The target was a flavin reductase-like domain-containing protein from Streptomycetaceae, possibly a single domain of the full protein. The site lay mostly on its beta strands, bordered by loops and a short stretch of helix, and the binder was an antibody Fv.

Target sequence: MRLFPTGVALLCTGTGDKAVGMTINALMSVSLTPPRILVSVLNTARAHPVLSASRSFTVHLLSDRQTTTAGQFASREKPAGTALEDLVEQDVLPGALATLWCSVEEVFQGGDHSLFLSRVESIGHGEEDGEPLIFHRGALGTKQQ

Starting design: VH: QVQLQESGPGLVKPSETLSLTCTVSGFSVSETALHWVRQAPGKGLEWLGVIYFLEDTQYNTPFTSRLTISVDTSKNQFSLKLSSVTAADTAVYYCARLSVAGSSHWGQGTLVTVSS VL: EIVLTQSPDFQSVTPKEKVTITCRASQSVSFLLHWYQQKPDQSPKLLIKHADILLSGIPSRFSGSGSGTDFTLTINSLEAEDAATYYCQQTRSDLWTFGQGTKLEIK

The prefixes H: and L: mark the binder's heavy and light chains, and residues without a prefix belong to the target. Numbering runs sequentially along each chain and follows no antibody scheme. All structures and binding effects here were predicted by computation, and none was measured in an experiment.

## Step 1: H:S30Y and L:K49Y

The first step paired H:S30Y in CDR-H1 with L:K49Y in the framework. The serine had only grazed H125, and the lysine S54 and S56. The modelled interaction stayed about the same, so the start remained the running best. H:Y30 rested against H125 while L:Y49 stayed peripheral. Losses elsewhere, including the backbone hydrogen bond between H:A33 and E121, may have offset the new packing.

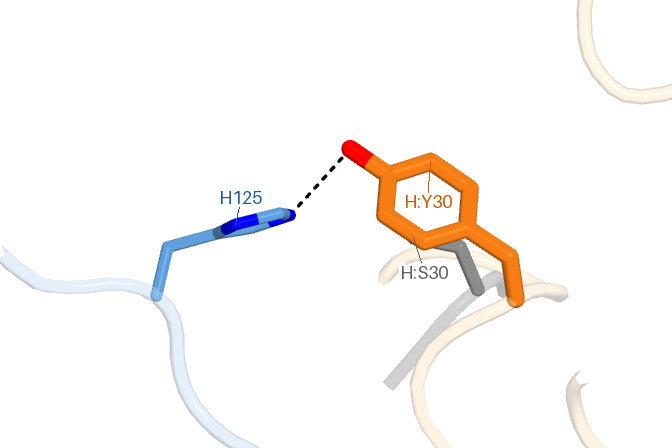
H:S30Y beside H125, with the old side chain gray, the new one orange and the target blue. Only one of the repeated predictions is pictured each time, with dashes for its possible hydrogen bonds; some don't hold up in repeat predictions, and the text doesn't count them.

## Step 2: H:T32I

In CDR-H1, H:T32I replaced a threonine that hydrogen-bonded to S122 and the backbone of E121. This made little difference to the modelled interaction and was not kept. Isoleucine lost those bonds but still lay against S122, suggesting that a branched side chain could serve without the hydroxyl.

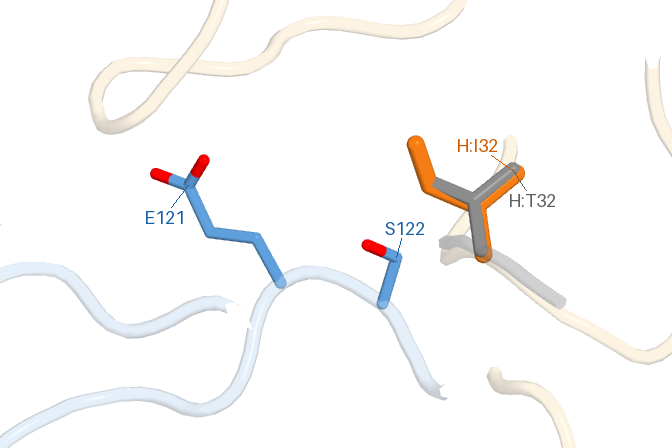
H:T32I with target residues E121 and S122.

## Step 3: L:W96Y

L:W96Y changed a CDR-L3 tryptophan that leaned on R119. The modelled interaction held level, and tryptophan stayed. Tyrosine hydrogen-bonded to R119 while H:Y52 lost its own bond to that arginine, so the result may have been an even trade.

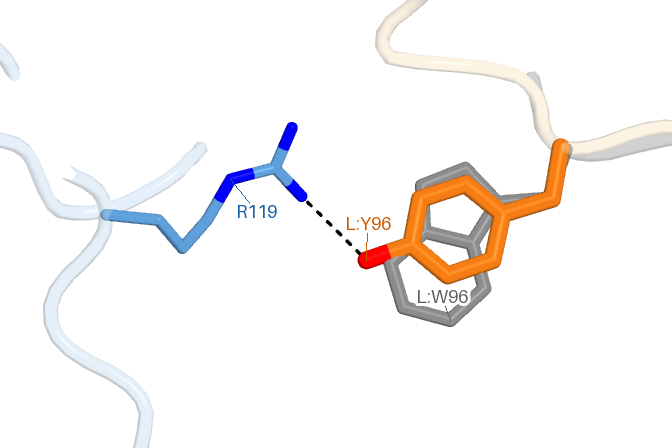
L:W96Y next to the target's R119.

## Step 4: H:G102Q

H:G102Q gave a side chain to a CDR-H3 glycine that had only brushed E121. The modelled interaction got stronger, and this variant became the running best. Glutamine packed against W101 and hydrogen-bonded to S122, while neighbouring H:A101 shifted its packing from S103 to W101. The gain probably came from a side chain long enough to meet the tryptophan and polar enough at its tip to pair with the serine.

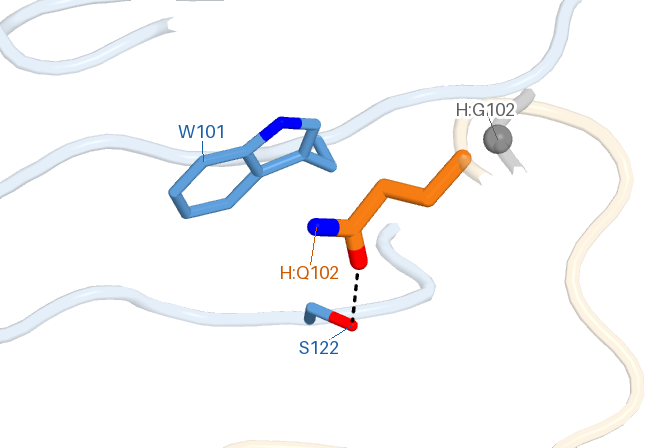
H:G102Q with W101 and S122 of the target.

## Step 5: H:F53W and L:L32R

Next came H:F53W in CDR-H2 and L:L32R in CDR-L1. The phenylalanine had contacted P35 and E121 through I123, and the leucine E105. With no real change in the modelled interaction, both were set aside. Tryptophan exchanged S122 for V120. Arginine hydrogen-bonded to S103 and the V104 backbone, but its positive charge sat near R119, which may have cancelled any benefit.

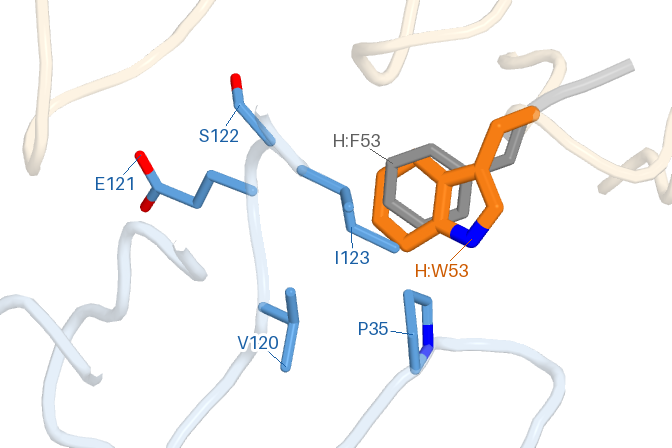
H:F53W among P35 and V120 through I123.

## Step 6: H:A33S and H:L54T

H:A33S altered a CDR-H1 alanine bonded backbone to backbone with E121, and H:L54T a CDR-H2 leucine with no consistent target contact. Together they made the modelled interaction stronger and joined the running best. Serine kept the backbone bond, and threonine just reached the target's L32 and P35. Some contacts elsewhere disappeared, so the contacts did not explain the gain, and neither edit could be credited alone.

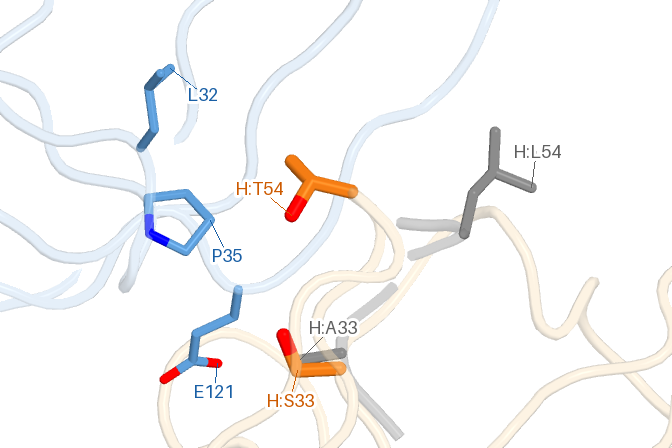
H:A33S and H:L54T with the target's L32, P35 and E121.

## Step 7: L:R92K

L:R92K swapped a CDR-L3 arginine, salt-bridged to E106, for another positive residue. The modelled interaction was essentially unchanged, and arginine was retained. Lysine made no lasting contact with the target, which suggested that the bridge contributed little, as is common when water competes for the charges.

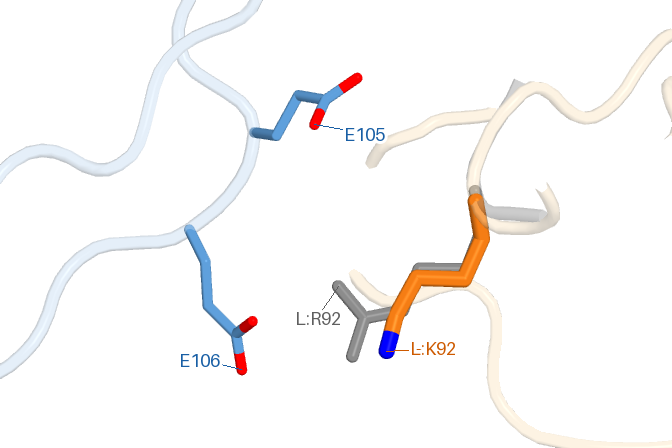
L:R92K shown with E105 and E106.

## Step 8: H:T32I and H:V100A

H:T32I returned alongside H:V100A in CDR-H3. The threonine had hydrogen-bonded to E121 and S122, and the valine's backbone to E121. The modelled interaction came out about even, leaving the running best as it was. Isoleucine made only glancing contact, and H:S33 lost its backbone bond, though new packing appeared elsewhere. Alanine preserved the bond to E121, presumably because that bond needed only the main chain.

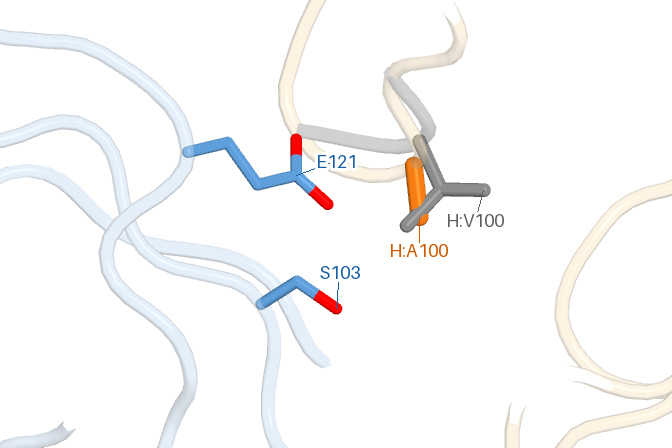
H:V100A with target residues S103 and E121.

## Step 9: H:S99V and L:D52Q

H:S99V replaced a CDR-H3 serine hydrogen-bonded to E121, while L:D52Q replaced a CDR-L2 aspartate salt-bridged to R55. The modelled interaction became far weaker, and the pair was dropped. Valine pressed against E121 without bonding to it, glutamine scarcely reached R55, and H:Q102 lost its bond to S122. Giving a carboxylate a hydrocarbon neighbour in place of a hydroxyl is often costly, but this step could not separate that effect from the lost salt bridge.

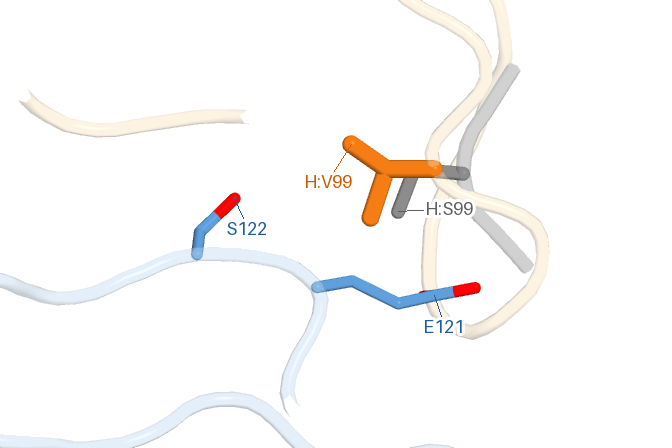
H:S99V beside E121 and S122.

## Step 10: H:S33P and H:D56N

This step combined H:S33P, at the serine whose backbone paired with E121, and H:D56N, at a CDR-H2 aspartate hydrogen-bonded to T33. The result was a weaker modelled interaction, so neither went forward. Asparagine kept the T33 bond and added packing. Proline, which has no backbone NH, lost the E121 bond, and H:T32 and H:F53 also lost contacts along that strand. Since the same bond had vanished harmlessly in steps 1 and 8, wider disturbance of the loop seemed a likelier cause, though neither edit was tested alone.

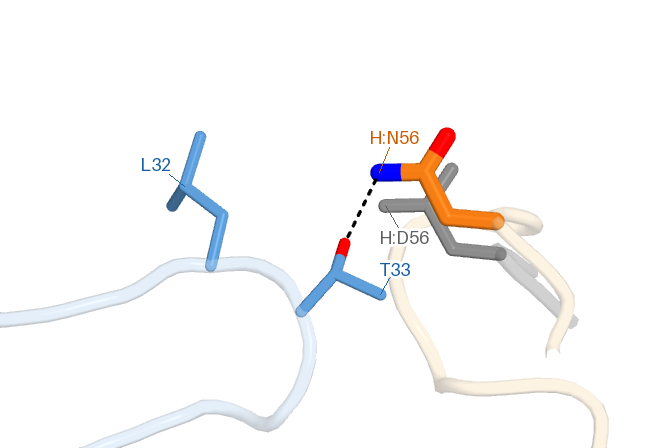
H:D56N with the target's L32 and T33.

## Step 11: H:E31T and H:Y52H

H:E31T changed a CDR-H1 glutamate that touched H125 and paired backbones with I123. H:Y52H changed a CDR-H2 tyrosine lying across T33, P34 and P35. The modelled interaction hardly moved, and neither edit was adopted. Threonine kept the backbone bond and histidine still covered both prolines, which were probably the more important contacts.

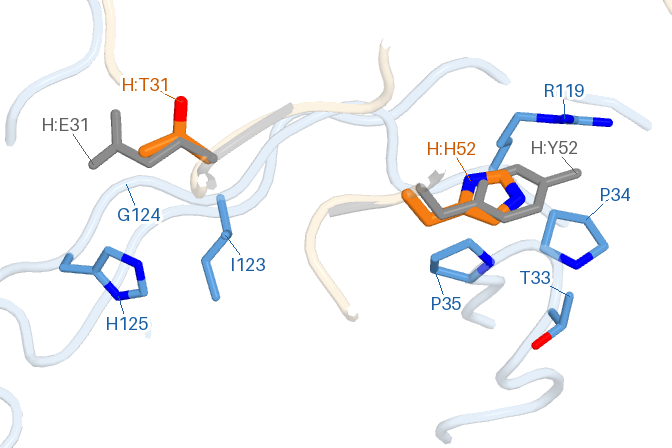
H:Y52H and H:E31T with T33 through P35, R119 and I123 through H125.

## Step 12: H:V100F

H:V100F revisited the CDR-H3 valine whose backbone bonded to E121. The modelled interaction grew stronger, giving a new running best. Phenylalanine kept that bond, and H:A101 regained packing against S103. The ring showed no steady target contact of its own, so the reason was unclear, although its bulk may have helped to position the loop.

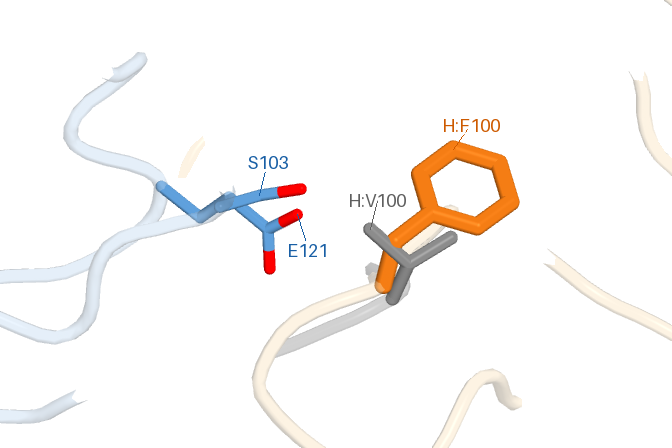
H:V100F shown with S103 and E121.

## Step 13: H:F53Y and L:D52N

H:F53Y added a hydroxyl to the ring covering P35 and V120 through I123, and L:D52N neutralised the aspartate paired with R55. The modelled interaction remained comparable, and the running best stood. Tyrosine kept most of the packing, while asparagine lost the salt bridge. That tolerance hinted, without proving it, that H:S99V had been the costlier edit in step 9.

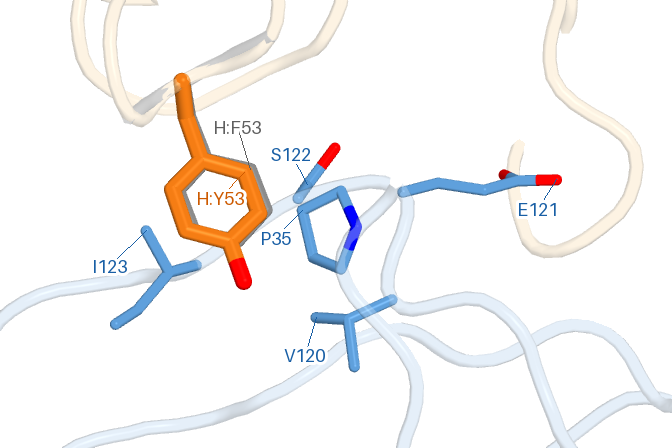
H:F53Y among P35 and V120 through I123.

## Step 14: H:S30T

H:S30T added a methyl group to a CDR-H1 serine that skimmed I123. No appreciable change in the modelled interaction followed, and serine stayed. Threonine only brushed I123 and H125. Taken with the earlier tyrosine, this suggested a rim position with little preference.

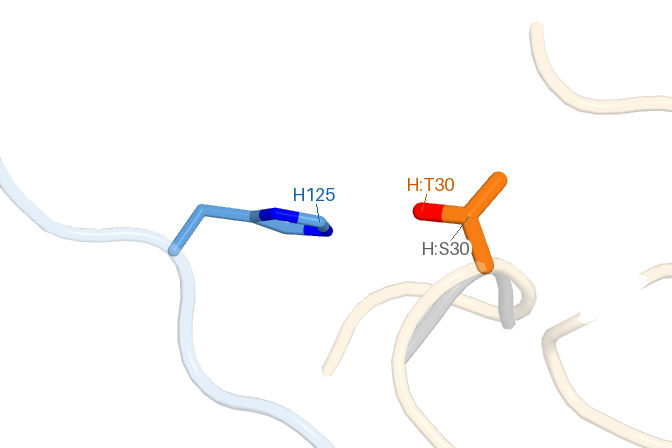
H:S30T near the target's H125.

## Step 15: H:E31D

H:E31D shortened the glutamate whose backbone paired with I123. The modelled interaction was much as before, so the edit was left out. Aspartate retained the pairing and added a hydrogen bond to H125. With glutamate, threonine and aspartate all tolerated, the main chain appeared to matter more here than the side chain.

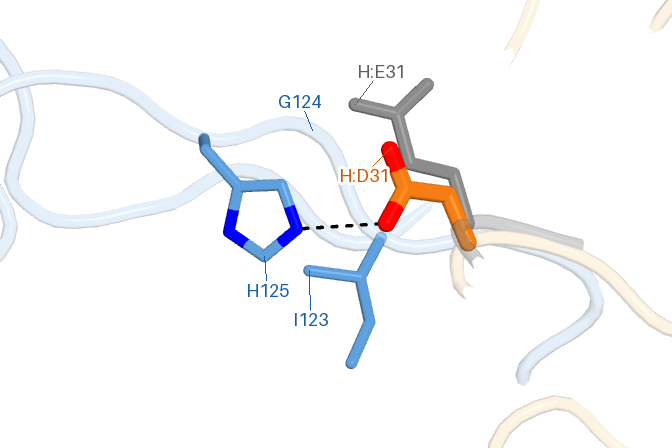
H:E31D with I123, G124 and H125.

## Step 16: L:F31M and L:L32N

In CDR-L1, L:F31M replaced a phenylalanine resting on R55, V104 and E105, and L:L32N a leucine against E105. The pair left the modelled interaction about level and was not carried forward. Methionine kept only the R55 contact, while asparagine stayed against E105 and hydrogen-bonded to its backbone. New polar contacts may have balanced the lost packing.

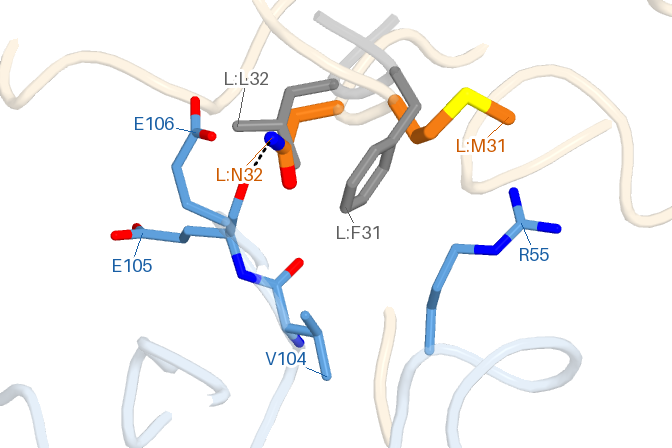
L:F31M and L:L32N with R55, V104, E105 and E106.

## The overall best and what the predictions favored

The overall best was the variant from step 12, carrying H:A33S, H:L54T, H:V100F and H:G102Q. Its modelled interaction was far stronger than that of the start, and its interface was predicted with confidence.

Final design: VH: QVQLQESGPGLVKPSETLSLTCTVSGFSVSETSLHWVRQAPGKGLEWLGVIYFTEDTQYNTPFTSRLTISVDTSKNQFSLKLSSVTAADTAVYYCARLSFAQSSHWGQGTLVTVSS VL: EIVLTQSPDFQSVTPKEKVTITCRASQSVSFLLHWYQQKPDQSPKLLIKHADILLSGIPSRFSGSGSGTDFTLTINSLEAEDAATYYCQQTRSDLWTFGQGTKLEIK

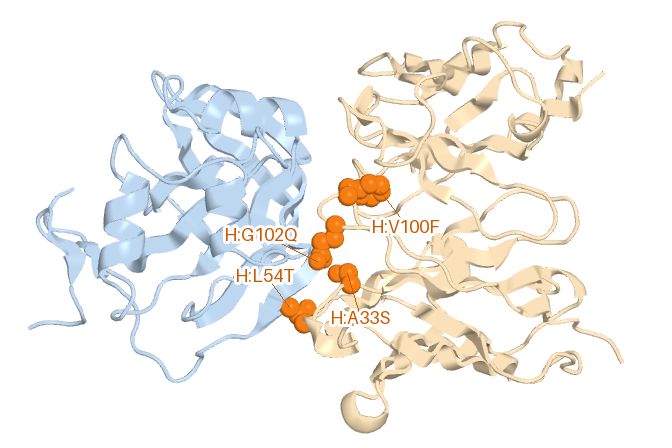
The whole final complex, with the target pale blue, the binder pale orange and side chains that differ from the start as orange spheres.

The predictions favored a binder centred on the target strand from E121 to I123. The backbones of H:E31 and H:S33 paired with that strand, while H:S99 and the backbones of H:F100 and H:A101 hydrogen-bonded to E121. In CDR-H3, the preferred combination was a small hydroxyl at H:99, phenylalanine over valine or alanine at H:100, and a glutamine at H:102 reaching W101 and S122. Serine at H:33 and threonine at H:54 were favored as a pair.

Around that core, aromatic rings at H:52 and H:53 covered the target's proline loop and the adjoining strand, and several ring types served about equally. The light chain supplied packing around R55 and E105, along with salt bridges from L:D94 to R36 and R119. Its bridges from L:D52 and L:R92 appeared dispensable, and extra contacts with H125 brought no predicted gain.

The combinations to avoid were valine at H:99 with glutamine at L:52, and proline at H:33 with asparagine at H:56. On the likeliest reading, the predictions favored keeping polar partners around E121 and leaving CDR-H1 free to lie along the target strand.